# Fitting a nanobody to a maltose O-acetyltransferase domain

An oily patch on a protein offers a binder the chance to bury nonpolar surface, but any polar group covered along the way loses its water and needs a new partner. That is the problem posed by this site on a maltose O-acetyltransferase domain protein from Lactobacillaceae. Its strands carry leucine and isoleucine beside a histidine and a lysine, while its loops mix nonpolar residues with serine, asparagine and tyrosine.

The target sequence, which may be one domain of the protein: MTILNNVLIGMEKRGKRAGIPLIGSKVHIASGAVIVGKVKIGNNVLIAANSFVNFDVPDNSIVIGNKIIKNDKATDSYI

The starting nanobody: QVQLQESGGGLVQAGGSLRLSCAASGNILSSNANGWYRQAPGKEREFVAAILRGDRTYYADSVKGRFTISRDNAKNTVYLQMNSLKPEDTAVYYCASLASGYWGQGTQVTVSS

The two are predicted to dock like this:
């Protein structure tokens, strides 16, 4: 797992997503990304710069902004 | 150490076209996920377009069909072709490396009605 500058990985205190993120293998989190709450980030996931993630991300994905794009080579250049 | 340099902005009438360029020092653009963001005054920076490994492209809904992102790996340069421009496209446009978060200085695009 690679985490770049100014990444926030944080807890939610209330609501449906109360808790902390669970993060899988081969995850690359680019600068300025925010991941909050009880969400599951799967394996082989790129979280692009400045993305905001308060949702589950399946395996083999690239997240850009708040959108999930399936990609089985998401982290091949970054692990 | 890595620097991204946007160019090609300017003033254009609605319905016109501009082509933005993003050049990088080093090889950061050639095989990575790259993109364009824009920021209008008083608004947050928003995603415009991305070009991913294997040259798959994705666009924000507001620009789909009008903008085209492309890449020239030999020149280490990413392009944004902007057609059918609207006043709502007025913003500073930023080139970015999506995986590392490097940003250019921005280039102003102004679309007059």
């Amino acid at each position: 797992m690679t985490i770049l500058n100014n990444v926030l990985i944080g807890m939610e205190k209330r609501g449906k997503r109360a808790g902390i993120p669970l993060i899988g293998s081969k995850v690359h989190i680019a600068s300025g990304a925010v991941i909050v709450g009880k969400v599951k980030i799967g394996n082989n996931v790129l979280i692009a710069a400045n993305s905001f993630v308060n949702f589950d991300v399946p395996d083999n994905s690239i997240v850009i902004g708040n959108k999930i794009i399936k990609n089985d080579k998401a982290t091949d250049s970054y692990i | 150490q890595v620097q991204l340099q946007e160019s090609g902005g300017g003033l254009v009438q609605a319905g016109g076209s501009l082509r933005l360029s993003c050049a990088a020092s080093g090889n950061i653009l050639s095989s990575n996920a790259n993109g364009w963001y824009r920021q209008a005054p008083g608004k947050e920076r928003e995603f415009v377009a991305a070009i991913l490994r294997g040259d798959r492209t994705y666009y924000a809904d507001s620009v789909k069909g009008r903008f085209t992102i492309s890449r020239d790996n030999a020149k280490n340069t990413v392009y944004l072709q902007m057609n059918s421009l609207k006043p709502e496209d007025t913003a500073v446009y930023y080139c970015a490396s999506l995986a590392s978060g490097y940003w250019g200085q921005g280039t102003q695009v102004t679309v007059s009605s």

All structures and outcomes here are computed, and none is measured in an experiment. Residues are numbered sequentially along each chain, not by an antibody scheme. Each step makes one mutation in the reference, meaning the best design so far. The first reference is the starting nanobody, which has no reliably predicted position on the target.

1. What does tyrosine in place of the binder's Ser31, in CDR1, do? It ranks worse, and the starting design remains the reference. The mutation trades a small polar side chain for a large aromatic one, but neither version settles into a dependable pose, so there are no contacts to explain the drop.

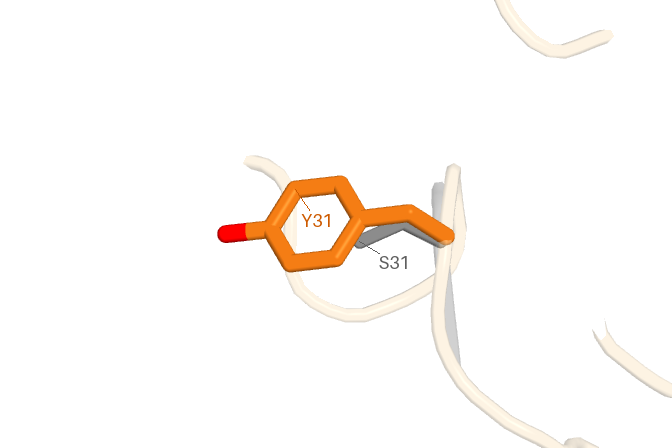
Tyrosine in place of binder Ser31, with the old side chain gray and the new one orange; target residues, blue in these close-ups, are too distant to be drawn here. In every panel, a dashed line is a polar contact in that particular model; some don't hold up in repeat predictions, and the text doesn't count them.

2. How does tyrosine in place of Ala99, in the binder's CDR3, fare? It is predicted to be harmless but brings no gain, so the alanine stays. The nanobody's placement is uncertain both before and after, which means this step says little about how much room the position has in a docked complex.

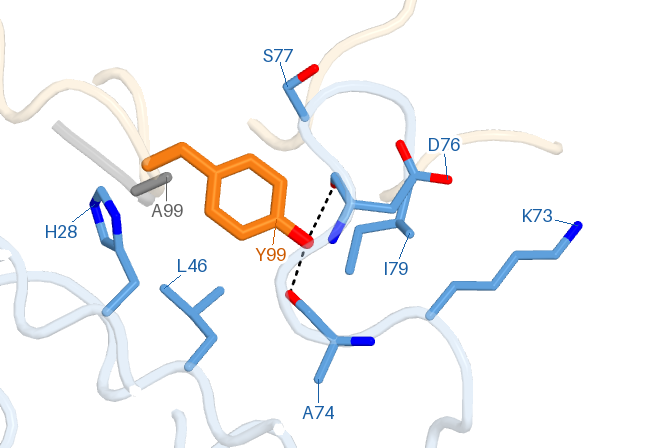
Tyrosine in place of binder Ala99, with target residues including His28, Leu46, Ser77 and Ile79.

3. What happens with proline in place of Gly101, also in CDR3? The design ranks better and becomes the reference. A credible pose now emerges, with Pro101 resting against the target's Ser31 and Ala49. Glycine allows a backbone many shapes and proline allows few, so the mutation plausibly steadies the loop while adding a small nonpolar surface that suits these small target residues.

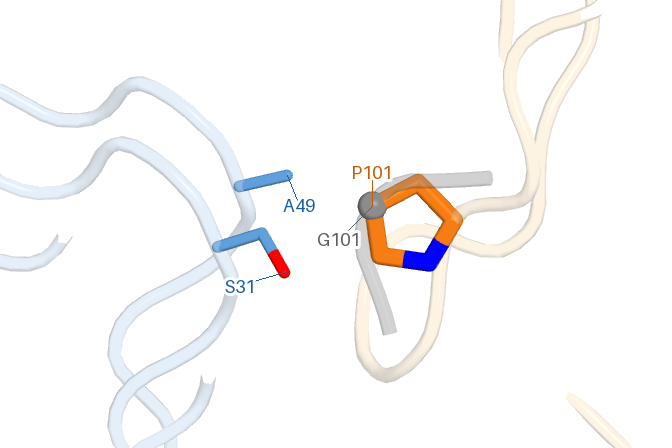
Proline in place of binder Gly101, with target Ser31 and Ala49.

4. How does CDR3 respond to phenylalanine in place of Leu98? The mutation is predicted to be very harmful and is dropped. Leu98 nestles against the target's Ala48 and Ile64, and its backbone forms a hydrogen bond with that of target Ala49. With phenylalanine, the model can no longer place the nanobody reliably. Both side chains are oily, so the likely trouble is shape: a broad, rigid ring may not fit while the backbones stay close enough to bond.

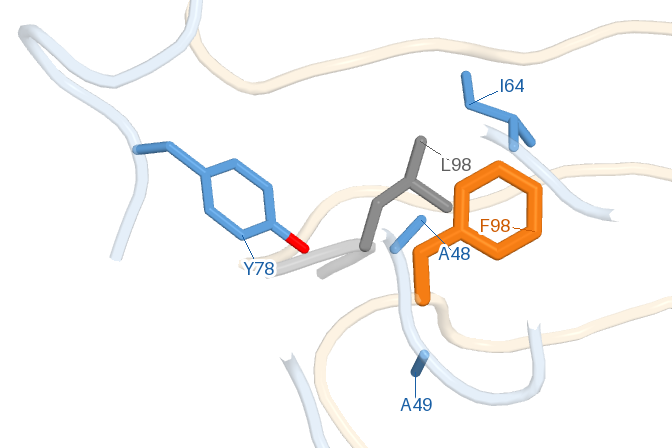
Phenylalanine in place of binder Leu98, with target Ala48, Ala49, Ile64 and Tyr78.

5. What comes of glutamine in place of Ser100, in CDR3? The ranking hardly moves, and the reference is kept. The serine only grazes the target's Leu4 and His28, whereas the longer glutamine lies against Leu4. Elsewhere, the binder's Arg53 loses its packing on target Tyr78. The gain and loss may cancel, or neither may count for much.

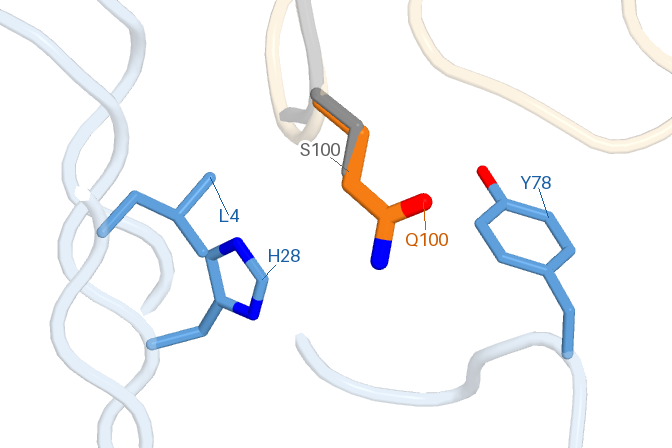
Glutamine in place of binder Ser100, with target Leu4, His28 and Tyr78.

6. Does aspartate in place of Tyr59, in CDR2, make a difference? It is predicted to be harmless, with no benefit to carry forward. Tyrosine and aspartate alike just brush the target's Lys67. A negative charge near a lysine might seem attractive, but no salt bridge from the aspartate appears in the model.

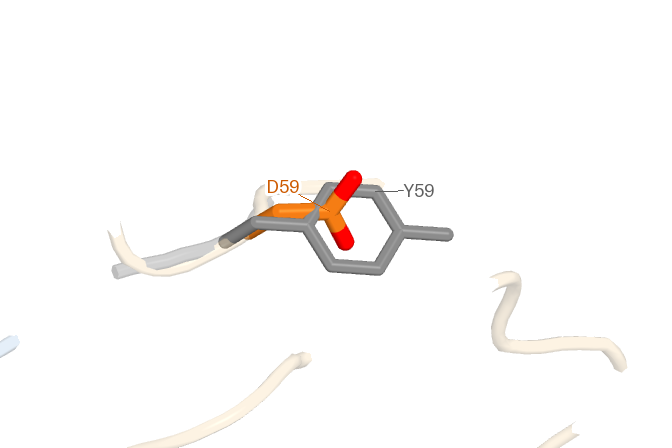
Aspartate in place of binder Tyr59, with no target residue near enough to draw.

7. Back in CDR1, what about glutamine in place of the binder's Ser31? This ranks worse, so the serine stays. In the reference it skims the target's Ser77 and Tyr78, while glutamine keeps only a faint contact with Ser77. So small a change in contacts does not readily explain the decline.

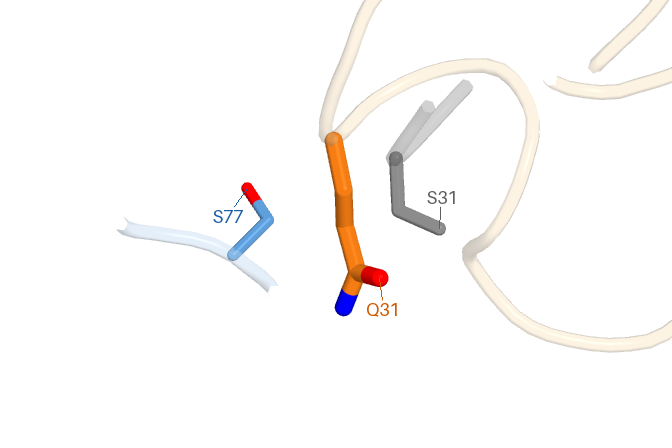
Glutamine in place of binder Ser31, with target Ser77.

8. And arginine in place of that same Ser31? The design ranks about level with the reference, which stands. Arginine keeps the light touch on target Tyr78 and gives up the one on Ser77. Since this long side chain is tolerated, bulk alone cannot account for the results with tyrosine and glutamine.

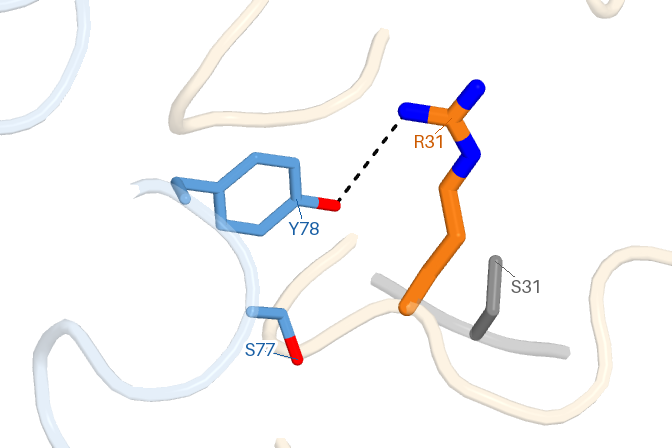
Arginine in place of binder Ser31, with target Ser77 and Tyr78.

9. What is the effect of arginine in place of Ser100, in CDR3? The prediction is neutral, and the mutation is not kept. Where serine has glancing contacts with the target's Leu4 and His28, arginine packs against the histidine. Two longer polar side chains have now reached the target from here without improving the design, which suggests a tolerant position at the rim of the interface.

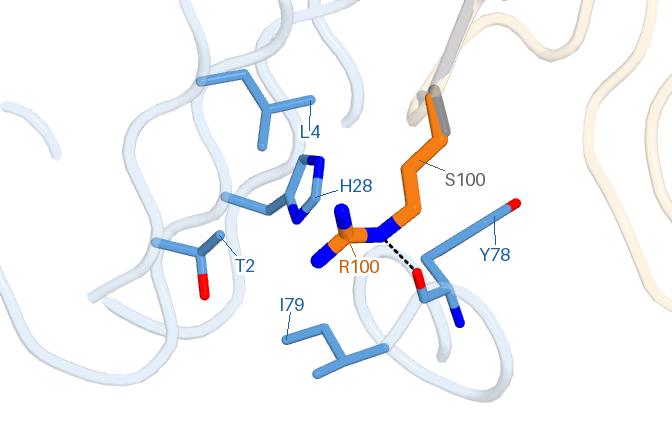
Arginine in place of binder Ser100, with target residues including Leu4, His28 and Tyr78.

10. How does glutamate in place of Tyr58, in CDR2, compare? It ranks much the same, leaving the reference as it is. The tyrosine leans on the target's Ile69, and so does the glutamate, presumably through the nonpolar part of its side chain. The binder's Tyr59 gains a backbone hydrogen bond to target Lys67, while binder Arg53 comes off target Tyr78. An aromatic ring seems optional for covering Ile69.

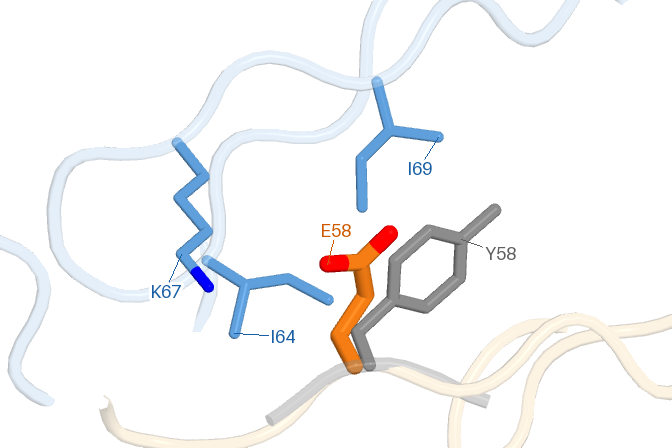
Glutamate in place of binder Tyr58, with target Ile64, Lys67 and Ile69.

11. Next door, what does glutamine in place of Tyr59 do? It is predicted to be neither helpful nor harmful, and the tyrosine remains. Glutamine makes the same marginal contact with the target's Lys67. The binder's Arg53 again loses its packing on target Tyr78, apparently at little cost.

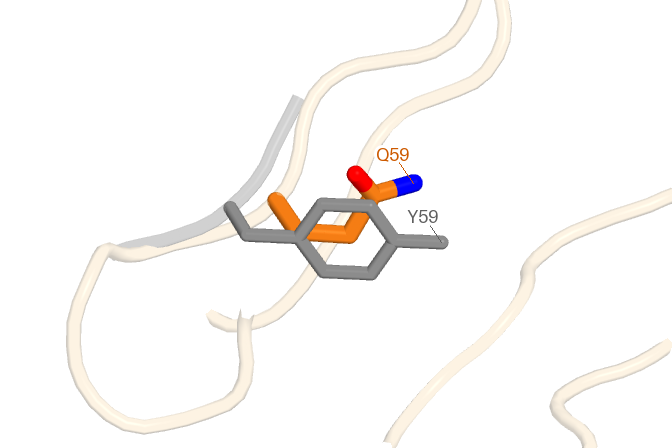
Glutamine in place of binder Tyr59, with no target residue near enough to draw.

12. What follows from glutamine in place of Leu52, also in CDR2? The design ranks far worse, and the mutation is discarded. Leu52 makes only light contact with the target's Ile62, Ile64 and Asn71, yet the variant has no trustworthy pose. Perhaps the leucine shelters the two isoleucines from water, where a polar amide would lack hydrogen-bond partners, or perhaps it supports its own loop. Light contact evidently does not make a residue dispensable.

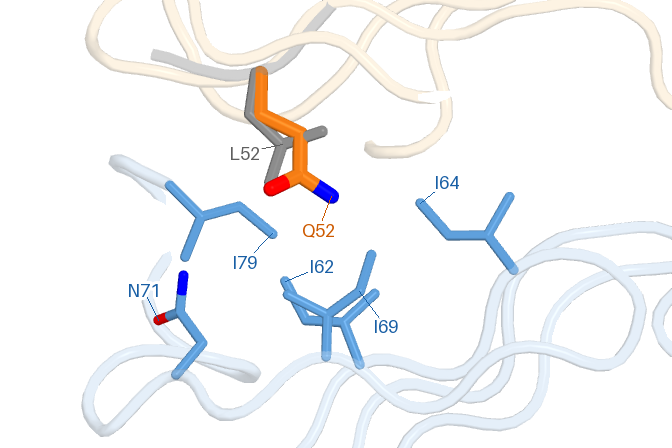
Glutamine in place of binder Leu52, laid onto the earlier design's pose, with target Ile62, Ile64, Ile69, Asn71 and Ile79.

13. How does leucine in place of Tyr59, in CDR2, turn out? The ranking is essentially unchanged, and so is the reference. The tyrosine's faint contact with target Lys67 gives way to no lasting contact, and binder Arg53 slips off target Tyr78 once more. With acidic, neutral polar and oily replacements all equivalent, this side chain probably contributes little to the interface.

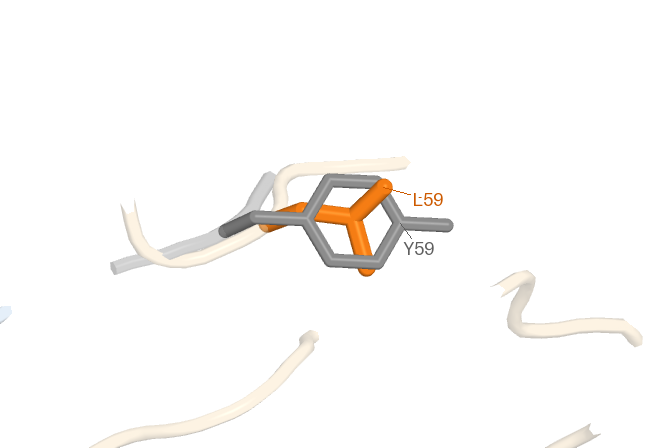
Leucine in place of binder Tyr59, with no target residue near enough to draw.

14. What does CDR3 make of proline in place of Ala99? This is predicted to be strongly harmful, so the alanine is retained. Ala99 sits against the target's Leu46 and hydrogen-bonds through its backbone to target His28; with proline, no reliable pose remains. Proline has no backbone NH and restricts the bend of the chain, and either feature could disrupt that bond. The residue that helps at position 101 is costly just two positions away.

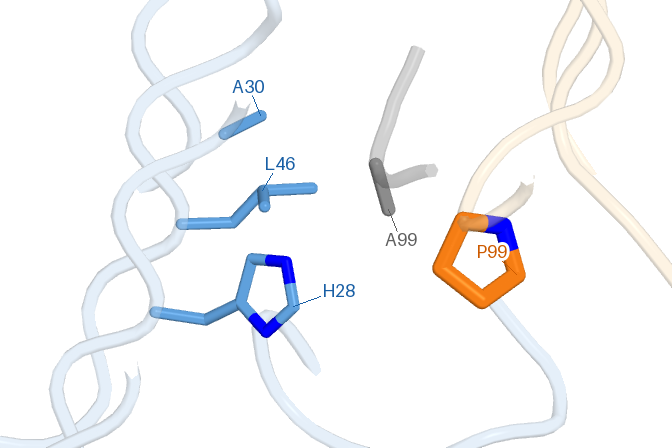
Proline in place of binder Ala99, laid onto the earlier design's pose, with target His28, Ala30 and Leu46.

15. What about isoleucine in place of Leu98, in the same loop? It ranks better and joins Pro101 in the new reference. Like leucine, it packs against the target's Ala48 and Ile64 and keeps the backbone hydrogen bond with Ala49, so the contacts alone do not explain the gain. Isoleucine branches closer to the backbone, which may favor an extended chain or give a snugger fit without the bulk of phenylalanine.

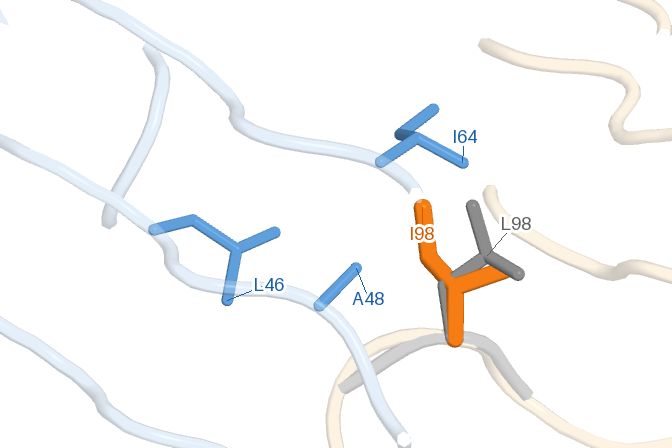
Isoleucine in place of binder Leu98, with target Leu46, Ala48 and Ile64.

16. What is the result of leucine in place of Ala33, in CDR1? The mutation is predicted to be helpful and is carried into the reference. Ala33 packs against the target's Ile79, but the leucine has no consistent target contact. Instead, the binder's Leu52 and Ile98 now close on Ile79, and its framework residue Arg71 gains a hydrogen bond to target Tyr78. The benefit therefore looks indirect, with the larger side chain perhaps shifting how the loops meet the end of the target chain.

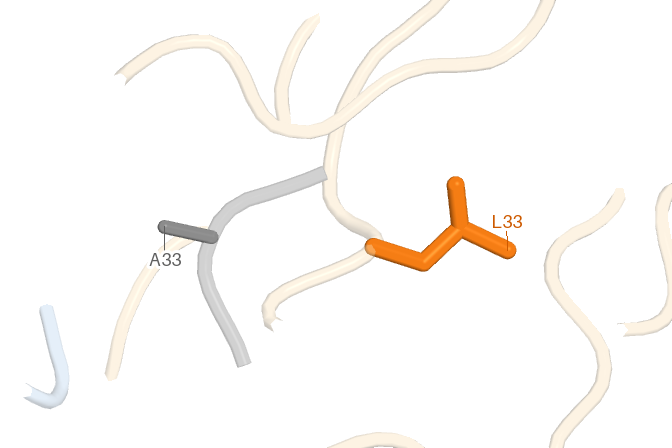
Leucine in place of binder Ala33, with the old binder laid onto the new pose and no target residue near enough to draw.

17. How does phenylalanine in place of the binder's Ala50, in CDR2, fare? It ranks much worse, and the reference keeps its alanine. Ala50 only just reaches the target's Ile64, and with phenylalanine the predicted docking becomes unreliable. Although a ring suits an isoleucine chemically, there is probably too little space for one here.

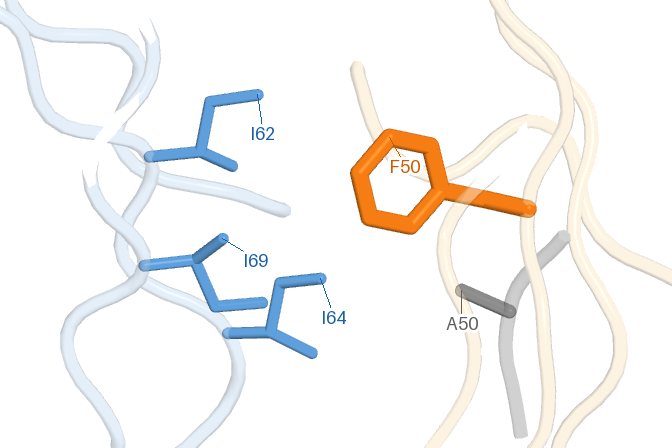
Phenylalanine in place of binder Ala50, with target Ile62, Ile64 and Ile69.

The best design overall comes from step 16 and combines Pro101, Ile98 and Leu33. It ranks far better than the starting nanobody, though its interface is predicted with only moderate confidence.

Its sequence: QVQLQESGGGLVQAGGSLRLSCAASGNILSSNLNGWYRQAPGKEREFVAAILRGDRTYYADSVKGRFTISRDNAKNTVYLQMNSLKPEDTAVYYCASIASPYWGQGTQVTVSS

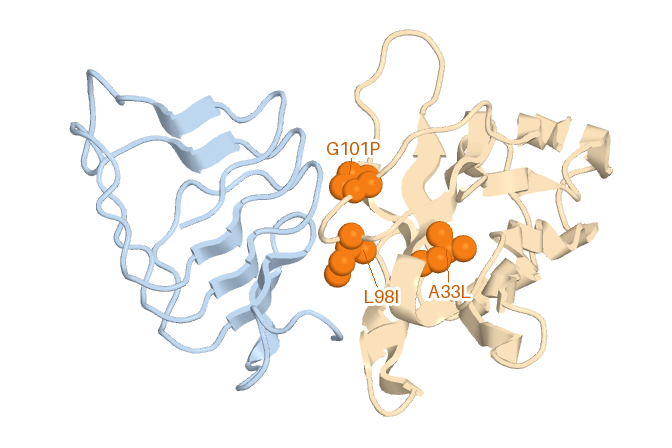
The whole final complex, with the target pale blue, the binder pale orange and the side chains that differ from the start as orange spheres.

So what does this target want from a binder? The predictions favor a CDR3 that pairs compact nonpolar side chains with backbone hydrogen bonds. Of the residues tried, isoleucine does best at binder position 98, where it contacts the target's Leu46, Ala48, Ile64 and Ile79 and bonds to the backbone of Ala49. Alanine at 99 maintains the link to target His28 and Leu46, and proline at 101 fits against target Ser31 and Ala49.

Around this core, the predictions favor leucine at binder position 52, against target Ile79, along with a small residue at 50 and leucine in a supporting role at 33. Binder Arg53 packs on target Tyr78 and Ile79 and pairs backbones with the latter, while binder Tyr58 covers target Ile69. The framework also takes part: the binder's Tyr37 and Arg45 hydrogen-bond to target Ala49 and Asn50 respectively, its Phe47 lies on target Ile64, its Asp61 forms a salt bridge with target Lys67, and its Arg71 bonds to target Tyr78. Neither these framework residues nor Arg53 are mutated here, so their individual worth is untested.

Binder positions 58, 59 and 100 accept the replacements tried without gaining from them, and position 31 does as well with arginine as with serine but worse with tyrosine or glutamine. Above all, the predictions argue against phenylalanine at 50 or 98, a polar amide at 52 and proline at 99.